Substitutions in an antibody Fv against acyl-CoA binding protein 4

Target, acyl-CoA binding protein 4: MVSFEEAAELAKNFSKKPTDSEFLEFYGLFKQATVGDVNIDKPGILDLKKKAMYEAWNAHKGLSKDAAKEAYVKVYEKYAPKYA

Starting Fv, heavy chain (HC) and light chain (LC): VH: EVQLLESGGGLVQPGGSLRLSCAASGFTVKDSNMSWVRQAPGKGLEWVSSINGWFEEIYYADSVKGRFTISRDNSKNTLYLQMNSLRAEDTAVYYCARFVPPLGGSGSKSYVWGQGTTVTVSS VL: QAVLTQPASLSASPGASASLTCTLRSGDSVGDFSIYWYQQKPGSPPQYLLRYYSDSDKQQGSGVPSRFSGSKDASANAGILLISGLQSEDEADYYCMILHNTKYVFGGGTKLTVL

Predicted complex (target, then binder):
């Protein structure tokens, strides 16, 4: 099991672009792990990408940074074989 | 063929501004983790800034934060570094680079440095 | 305190081995990071050599000879670049690098002289 530091570094450098769903799974946990609970206003309805990113982050509200790091590492281990 | 070509370096006075450009060919800047790395004369490498292609996150070294802005124009496949409030310690060769090889990509085209463009900040 | 510390210079004989160290500051554990290594010759941009996280999680750069290898010394809190069978063309500056708190950090570099 790799550290959060290793997982975060490698997941940002996959050789192939992840699907939108995979990207959002990484993104939400990364923000929760590094910033904590969502701290921005909900984006307007017309910016569908920013709205999806906000929702992916907000879904983890209340999860501790350490718990988000552990969850992030599990997501990394799930997808790394597909991109290695 | 994968290439990076920097331009825009030159001599500038302290407090001045320059914009560096980096034209990429053989891969898409939009989908890449792109960086600027500098090297002062006779000194080591210093990371300056990165823009992550599909996470859309931008990071700066503390020494340049607030003065430098990294950006890209995906239609021109070009990376930029806007440098404002320049100081003598910003004097360096500036490399445009995809210098961290991606996971799953290990060929010589997975990472590339430009030849560099020289910025000199002096009175 | 610098995040990464490398000795300024190292000398070794042709055919011998050189062990280049990259020490993380107190408070950071070498076990948590991939250590990236770069070689730079005068007048040229750096070139990627290899990455080492563990024996099962590492990467050799394209065309980089197998006599270049990475490892870690946990007791010294250091990444290690081993160059065996030293050749005159191995004379260069060597930099380590990690991703530390979202920022890339280079060591100060080691000038390797092959005498």
């Amino acid at each position: 099991m790799v550290s959060f530091e290793e997982a975060a570094e490698l997941a940002k450098n996959f050789s192939k672009k992840p699907t939108d769903s995979e990207f959002l799974e990484f993104y939400g946990l990364f923000k929760q792990a590094t910033v904590g609970d969502v701290n921005i206003d909900k984006p307007g309805i017309l910016d569908l990408k920013k709205k999806a990113m906000y929702e992916a982050w907000n879904a983890h509200k209340g999860l501790s940074k350490d718990a988000a790091k552990e969850a992030y590492v599990k997501v990394y281990e799930k997808y790394a074989p597909k991109y290695a | 063929e994968v290439q990076l070509l920097e331009s825009g370096g030159g001599l500038v006075q302290p407090g001045g501004s320059l914009r560096l450009s980096c034209a990429a060919s053989g891969f898409t800047v939009k989908d890449s983790n792109m960086s600027w790395v500098r090297q002062a004369p006779g000194k080591g490498l210093e990371w300056v800034s990165s823009i992550n292609g599909w996470f859309e996150e931008i990071y700066y070294a503390d020494s340049v934060k607030g003065r430098f802005t990294i950006s890209r124009d995906n239609s021109k496949n070009t990376l930029y570094l806007q440098m404002n409030s320049l100081r003598a310690e910003d004097t360096a060769v500036y490399y445009c680079a995809r210098f961290v090889p991606p996971l799953g990509g290990s060929g010589s085209k997975s990472y590339v440095w430009g030849q560099g463009t020289t910025v000199t900040v002096s009175s | 305190q610098a995040v990464l510390t490398q000795p300024a210079s190292l000398s070794a004989s042709p055919g011998a081995s050189a062990s280049l160290t990259c020490t993380l500051r107190s408070g950071d554990s070498v076990g948590d990071f991939s250590i990236y290594w770069y070689q730079q010759k005068p007048g040229s941009p750096p070139q990627y050599l290899l990455r080492y996280y563990s024996d099962s999680d590492k990467q050799q750069g394209s065309g980089v000879p197998s006599r270049f290898s990475g490892s870690k010394d946990a007791s010294a809190n250091a990444g290690i670049l081993l160059i065996s069978g030293l050749q005159s063309e191995d004379e260069a500056d060597y930099y380590c690098m990690i991703l530390h708190n979202t920022k890339y950090v280079f060591g100060g570099g080691t000038k390797l002289t092959v005498l």

Numbering is sequential along each chain, and residues without an HC or LC label belong to the target. In the starting model, the LC lies against an acidic helix bearing Glu5, Glu6 and Glu9. The HC covers the end of that helix, at Lys12 and Asn13, and the loop from Phe14 to Pro18. All structures are predicted, and every outcome comes from comparing computed interfaces, with nothing measured. The parent is the best design at each step.

Variant 1. LC D57L is predicted to be beneficial. The aspartate in CDR-L2 sits close to the like charge of Glu6, whereas leucine only grazes Val2, Glu6 and Leu10. With so little new packing, relief of repulsion is the likely explanation. Elsewhere, HC Glu57 gains a salt bridge with Lys12, and HC Trp54 stops packing against that lysine. This variant becomes the parent.

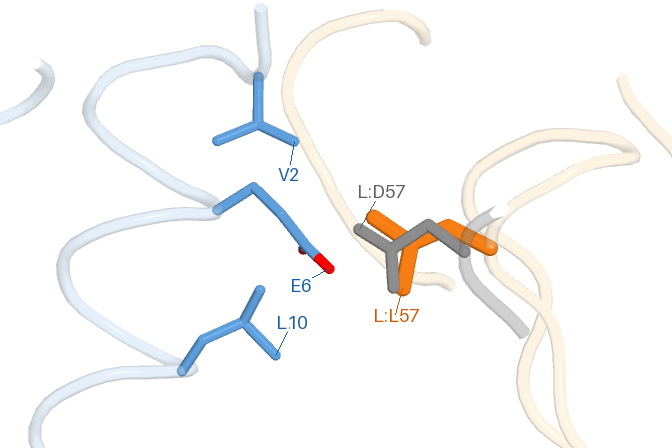
LC D57L, with the old side chain in gray, the new one in orange, and target Val2, Glu6 and Leu10 in blue. In every panel, a dashed line is a polar contact in that particular model; the discussion ignores those that don't recur across predictions.

Variant 2. LC Y53K scores far below the parent. The CDR-L2 tyrosine rests against Val2 and Glu6 and hydrogen bonds to the Ser3 backbone. With lysine, the Fv cannot be placed reliably. A positive charge might seem suited to this acidic helix, but it apparently cannot replace the ring and its hydroxyl.

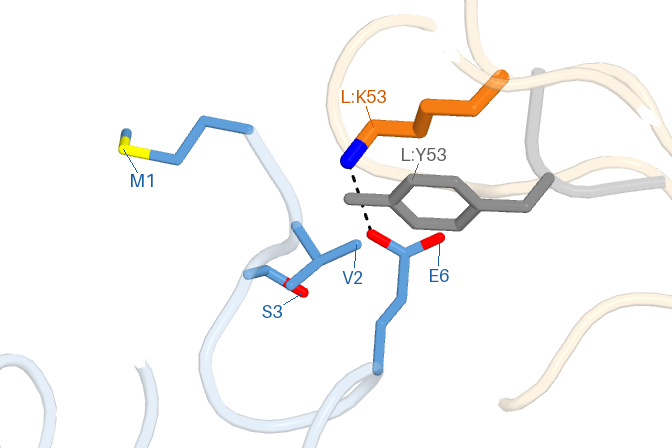
LC Y53K with target Met1, Val2, Ser3 and Glu6.

Variant 3. HC L103Y, LC D32G and LC S34R together are strongly disfavored by the calculation. In CDR-H3, HC Tyr103 keeps the leucine's contacts with Leu10 and Phe14 and also reaches Tyr76 and Ala84. In CDR-L1, LC Gly32 removes a charge near Glu5 but gives up packing against Ser3 and Glu5. LC Arg34 trades the serine's hydrogen bonds to Glu6 for a salt bridge and packing. LC Phe33 also loses Glu5, and LC Thr102 loses Phe30. A disturbed CDR-L1 may outweigh the additions, though no substitution is isolated.

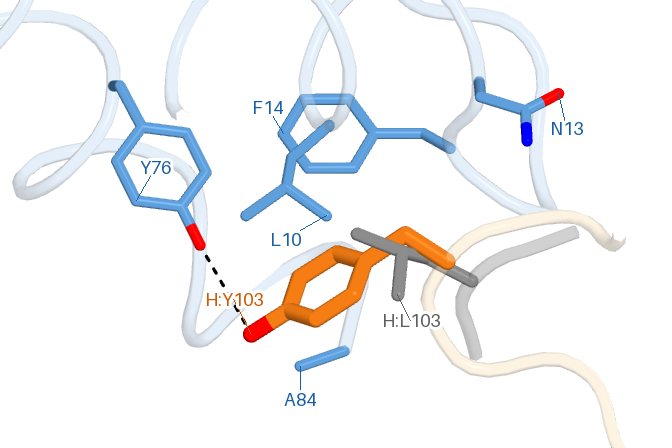
HC L103Y with target Leu10, Asn13, Phe14, Tyr76 and Ala84.

Variant 4. HC W54F is expected to enhance affinity. The CDR-H2 tryptophan lies along the loop from Phe14 to Pro18 and hydrogen bonds to the Phe14 backbone, while the smaller phenylalanine covers only Lys16 through Pro18. HC Val100 gains a backbone hydrogen bond to Asn13, and framework LC Arg51 gains a salt bridge with Glu9. HC Leu103 loses its Phe14 contact and its backbone pairing with Asn13 and Ser15. The smaller ring may let the Fv settle differently, but this exchange does not clearly explain the gain. The substitution is carried forward.

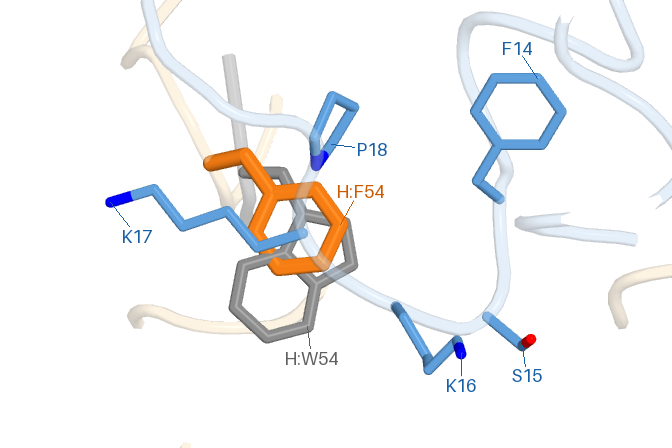
HC W54F with the target stretch from Phe14 to Pro18.

Variant 5. Combining HC F55K, HC E57L and HC V100T gives a much poorer predicted binder. In the parent, HC Phe55 contacts Lys17 and Phe23, HC Glu57 pairs with Lys12, and HC Val100 bonds to Asn13. The variant docks differently, with HC Lys55 on Glu9, HC Leu57 on Glu6, Glu9 and Leu10, and HC Thr100 on Ser15. Losing an acid and gaining a base may draw CDR-H2 toward the acidic helix.

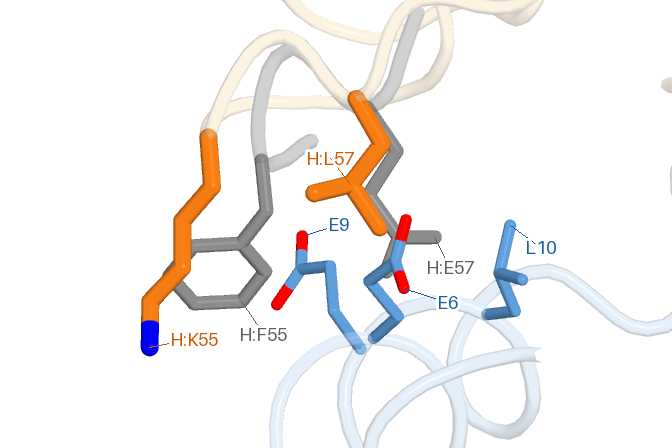
HC E57L and HC F55K with target Glu6, Glu9 and Leu10, the parent superimposed on the new pose.

Variant 6. LC S34Y is predicted to be highly deleterious. The serine hydrogen bonds to Glu6 through both backbone and side chain, and tyrosine leaves no dependable model of the complex. Together with the arginine in variant 3, this suggests that the position has little room for a large residue.

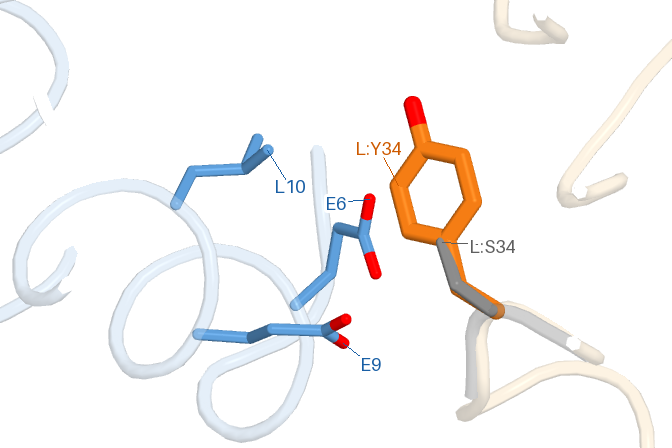
LC S34Y overlaid on the parent's pose, with target Glu6, Glu9 and Leu10.

Variant 7. HC F55E is expected to reduce affinity sharply. The phenylalanine leans on Lys17 and Phe23, and the calculation finds no convincing placement for the glutamate variant. Both charges have now fared badly here, although lysine came with other substitutions, so the aromatic surface is probably what matters.

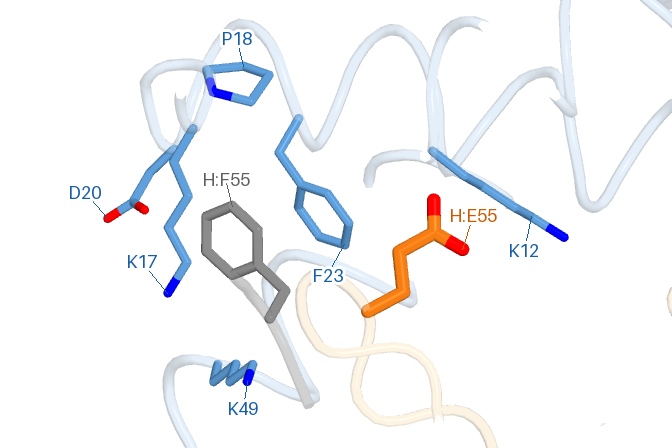
HC F55E with target Lys12, Lys17, Pro18, Asp20, Phe23 and Lys49.

Variant 8. The set of HC F55Y, LC D28I and LC Y36R scores below the parent. HC Tyr55 only brushes Phe23, losing the phenylalanine's packing. LC Arg36 forms a salt bridge with Glu9 in place of the tyrosine's hydrogen bond and packing. LC position 28 has no steady contact before or after. The links from HC Val100 to Asn13 and from LC Arg51 to Glu9 disappear. Either these losses or the looser ring could account for the decline, and variant 4 remains the parent.

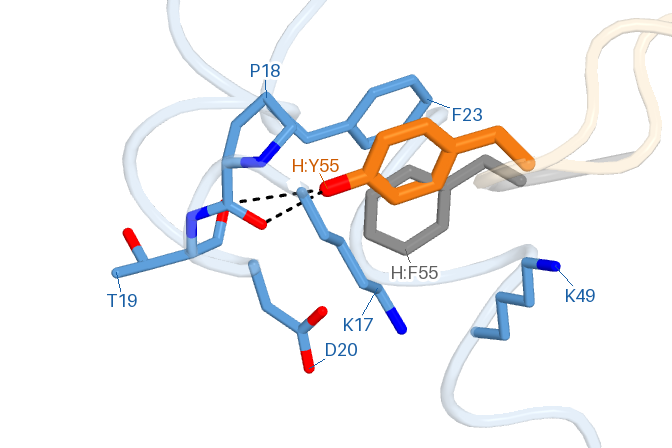
HC F55Y with target Lys17, Pro18, Thr19, Asp20, Phe23 and Lys49.

Variant 9. LC Y53N is heavily disfavored by the calculation. As with lysine, no reliable pose emerges. Asparagine can form hydrogen bonds, but it is probably too short to reach the Ser3 backbone and cover Val2 and Glu6 as tyrosine does.

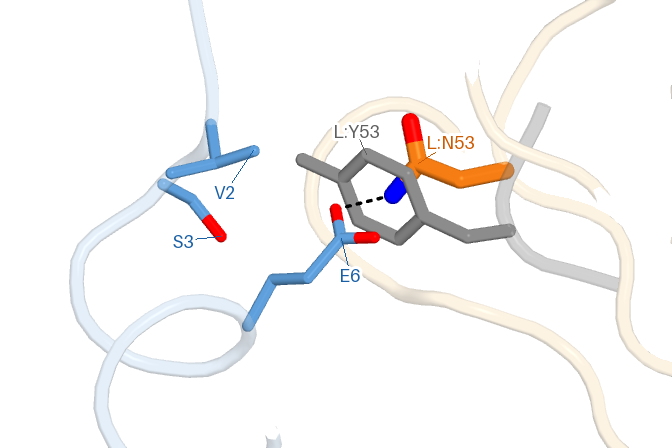
LC Y53N with target Val2, Ser3 and Glu6.

Variant 10. With HC P102I, the Fv is a far poorer predicted binder. The CDR-H3 proline sits against Asn13, whereas isoleucine meets Ser15. HC Leu103 regains Phe14, but HC Val100 loses its bond to Asn13 and LC Arg51 its bridge to Glu9, as in variant 8. Exchanging a rigid proline for a beta-branched residue may reshape the loop in a way this pose tolerates poorly.

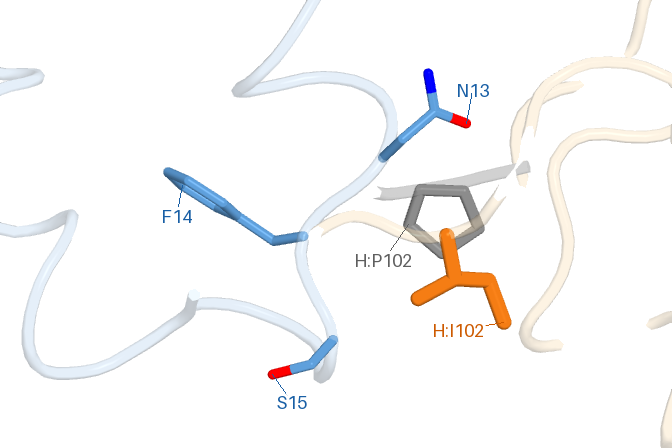
HC P102I with target Asn13, Phe14 and Ser15.

Variant 11. HC N52D, HC F55Y and LC Y36R are jointly favored by the calculation. In CDR-H2, HC Asp52 forms a salt bridge with Lys12, where asparagine bonded to the backbone. The pose shifts, and the ring at HC position 55 leaves Lys17 and Phe23 to lie against Lys12, Phe30 and Tyr72, with hydrogen bonds to Tyr72 and the Ala8 backbone. HC Phe54 moves from Lys16 and Lys17 to Ala11 and Lys12, HC Glu57 reaches Lys31, and HC Asn33 loses its bond to Asn13. LC Arg36 again replaces the tyrosine's contacts with a salt bridge to Glu9. Variant 8 shares two of these substitutions, which suggests that HC Asp52 helps HC Tyr55 find its new seat, although that variant also carries LC D28I. All three substitutions pass into the parent.

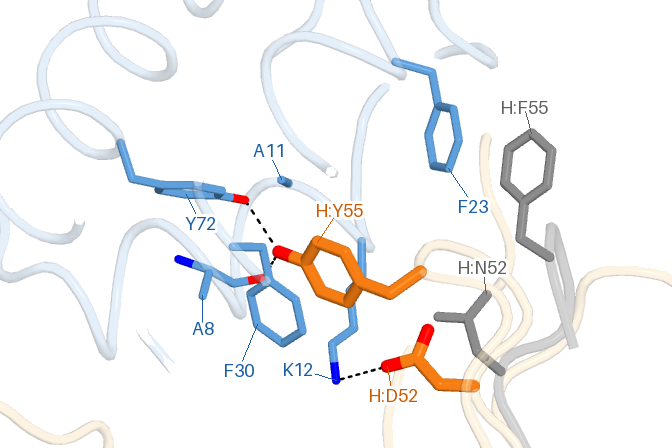
HC F55Y and HC N52D with target Ala8, Ala11, Lys12, Phe23, Phe30 and Tyr72, the parent superimposed on the new pose.

Variant 12. HC G105K is predicted to be about neutral. The CDR-H3 glycine only skims Asn13, and lysine finds no lasting partner, so it probably faces solvent. The substitution is not kept.

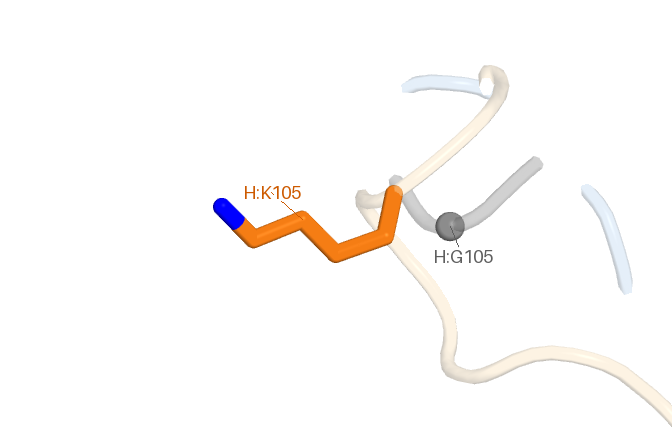
HC G105K, with no target residue near enough to draw.

Variant 13. HC D52K, HC E57Y and LC F33R in combination are expected to reduce affinity greatly. In the parent, HC Asp52 pairs with Lys12, HC Glu57 pairs with Lys31, and LC Phe33 rests on Glu5. The variant has no trustworthy pose. Removing both acids and placing a positive charge near Lys12 is a plausible cause, but the LC substitution may also contribute.

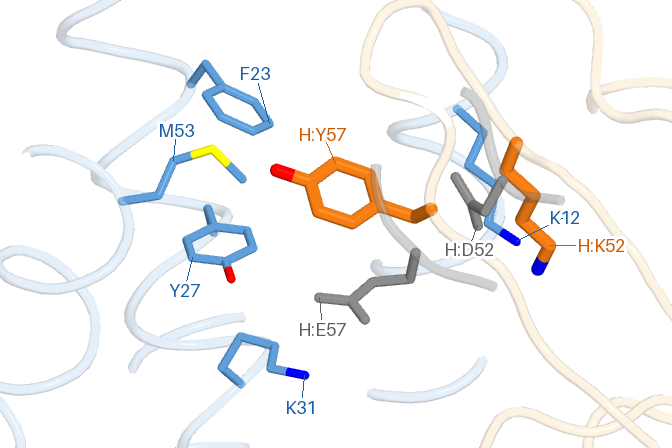
HC E57Y and HC D52K overlaid on the parent's pose, with target Lys12, Phe23, Tyr27, Lys31 and Met53.

Variant 14. HC P102L scores roughly level with the parent. Neither proline nor leucine holds a steady target contact here. The contrast with variant 10 could reflect the shifted pose, in which proline no longer engages Asn13, or the different branching of leucine. Variant 11 remains the parent.

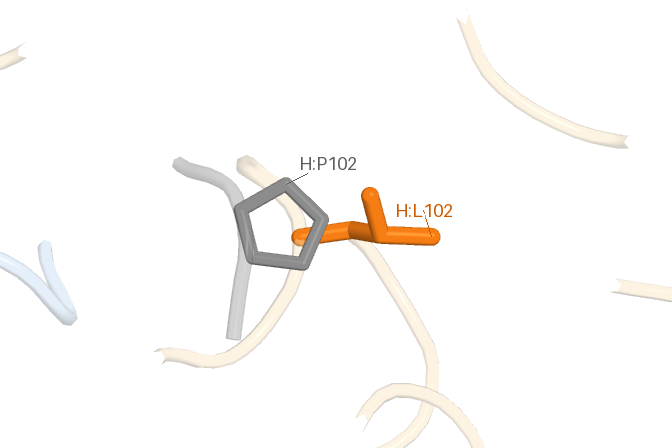
HC P102L, with no target residue within drawing distance.

Variant 15. Together, HC P102L, LC D28I and LC R36F yield a better predicted binder. HC Leu102 now lies against Asn13 and Ser15, where proline had no steady contact. LC Phe36 packs against Glu9 in place of the arginine's salt bridge, and LC position 28 still has no steady partner. HC Asn33 gains hydrogen bonds to Asn13 and the Lys12 backbone, and HC Leu103 exchanges Lys17 for Leu10, while HC Val100 and HC Pro101 lose their packing on Lys12 and Asn13. Since HC P102L alone is neutral, the gain probably involves an LC substitution, perhaps the ring at position 36, but neither is isolated. All three are kept.

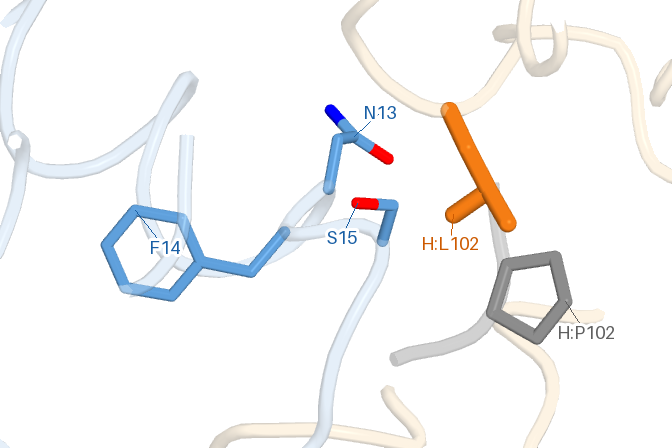
HC P102L with target Asn13, Phe14 and Ser15, the parent superimposed on the new pose.

Variant 15 is the best design overall, scoring far above the start with a confidently predicted interface. Relative to the start, it carries HC N52D, W54F, F55Y and P102L, and LC D28I, Y36F and D57L.

Final Fv: VH: EVQLLESGGGLVQPGGSLRLSCAASGFTVKDSNMSWVRQAPGKGLEWVSSIDGFYEEIYYADSVKGRFTISRDNSKNTLYLQMNSLRAEDTAVYYCARFVPLLGGSGSKSYVWGQGTTVTVSS VL: QAVLTQPASLSASPGASASLTCTLRSGISVGDFSIFWYQQKPGSPPQYLLRYYSDSLKQQGSGVPSRFSGSKDASANAGILLISGLQSEDEADYYCMILHNTKYVFGGGTKLTVL

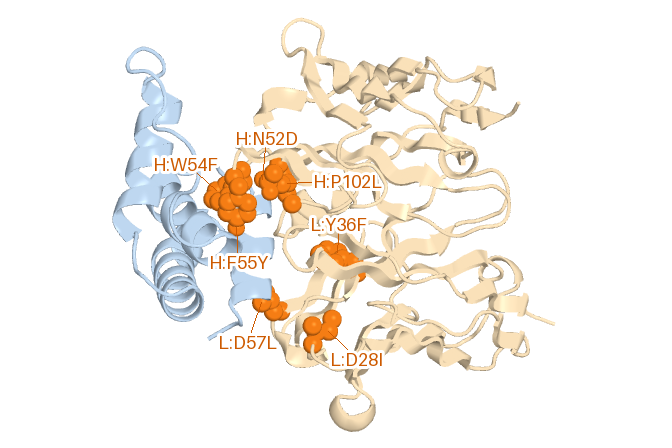
The final complex, with the target in pale blue, the Fv in pale orange, and side chains that differ from the start as orange spheres.

Along the target's acidic helix, the predictions favor close fit over added positive charge. They prefer tyrosine at LC 53 against Val2, Ser3 and Glu6, a small hydrogen-bonding serine at LC 34, and leucine over aspartate at LC 57. In the best model, LC Arg51 supplies the countercharge to Glu6 and Glu9, while rings at LC 33 and LC 36 cover Glu5 and Glu9.

Around the target's lysines, the predictions favor an acidic, aromatic CDR-H2. HC Asp52, HC Glu56 and HC Glu57 pair with Lys12, Lys49 and Lys31, respectively. Phenylalanine is preferred to tryptophan at HC 54, and tyrosine at HC 55 reaches Phe30 and Tyr72 in designs that also carry HC Asp52. Leucines at HC 102 and HC 103 cover the surface around Asn13.

The calculations argue against bulk at LC 34, loss of the ring at LC 53, a charge at HC 55, and combinations that strip acids from CDR-H2. Isoleucine at HC 102 is also disfavored, at least in the pose where proline meets Asn13.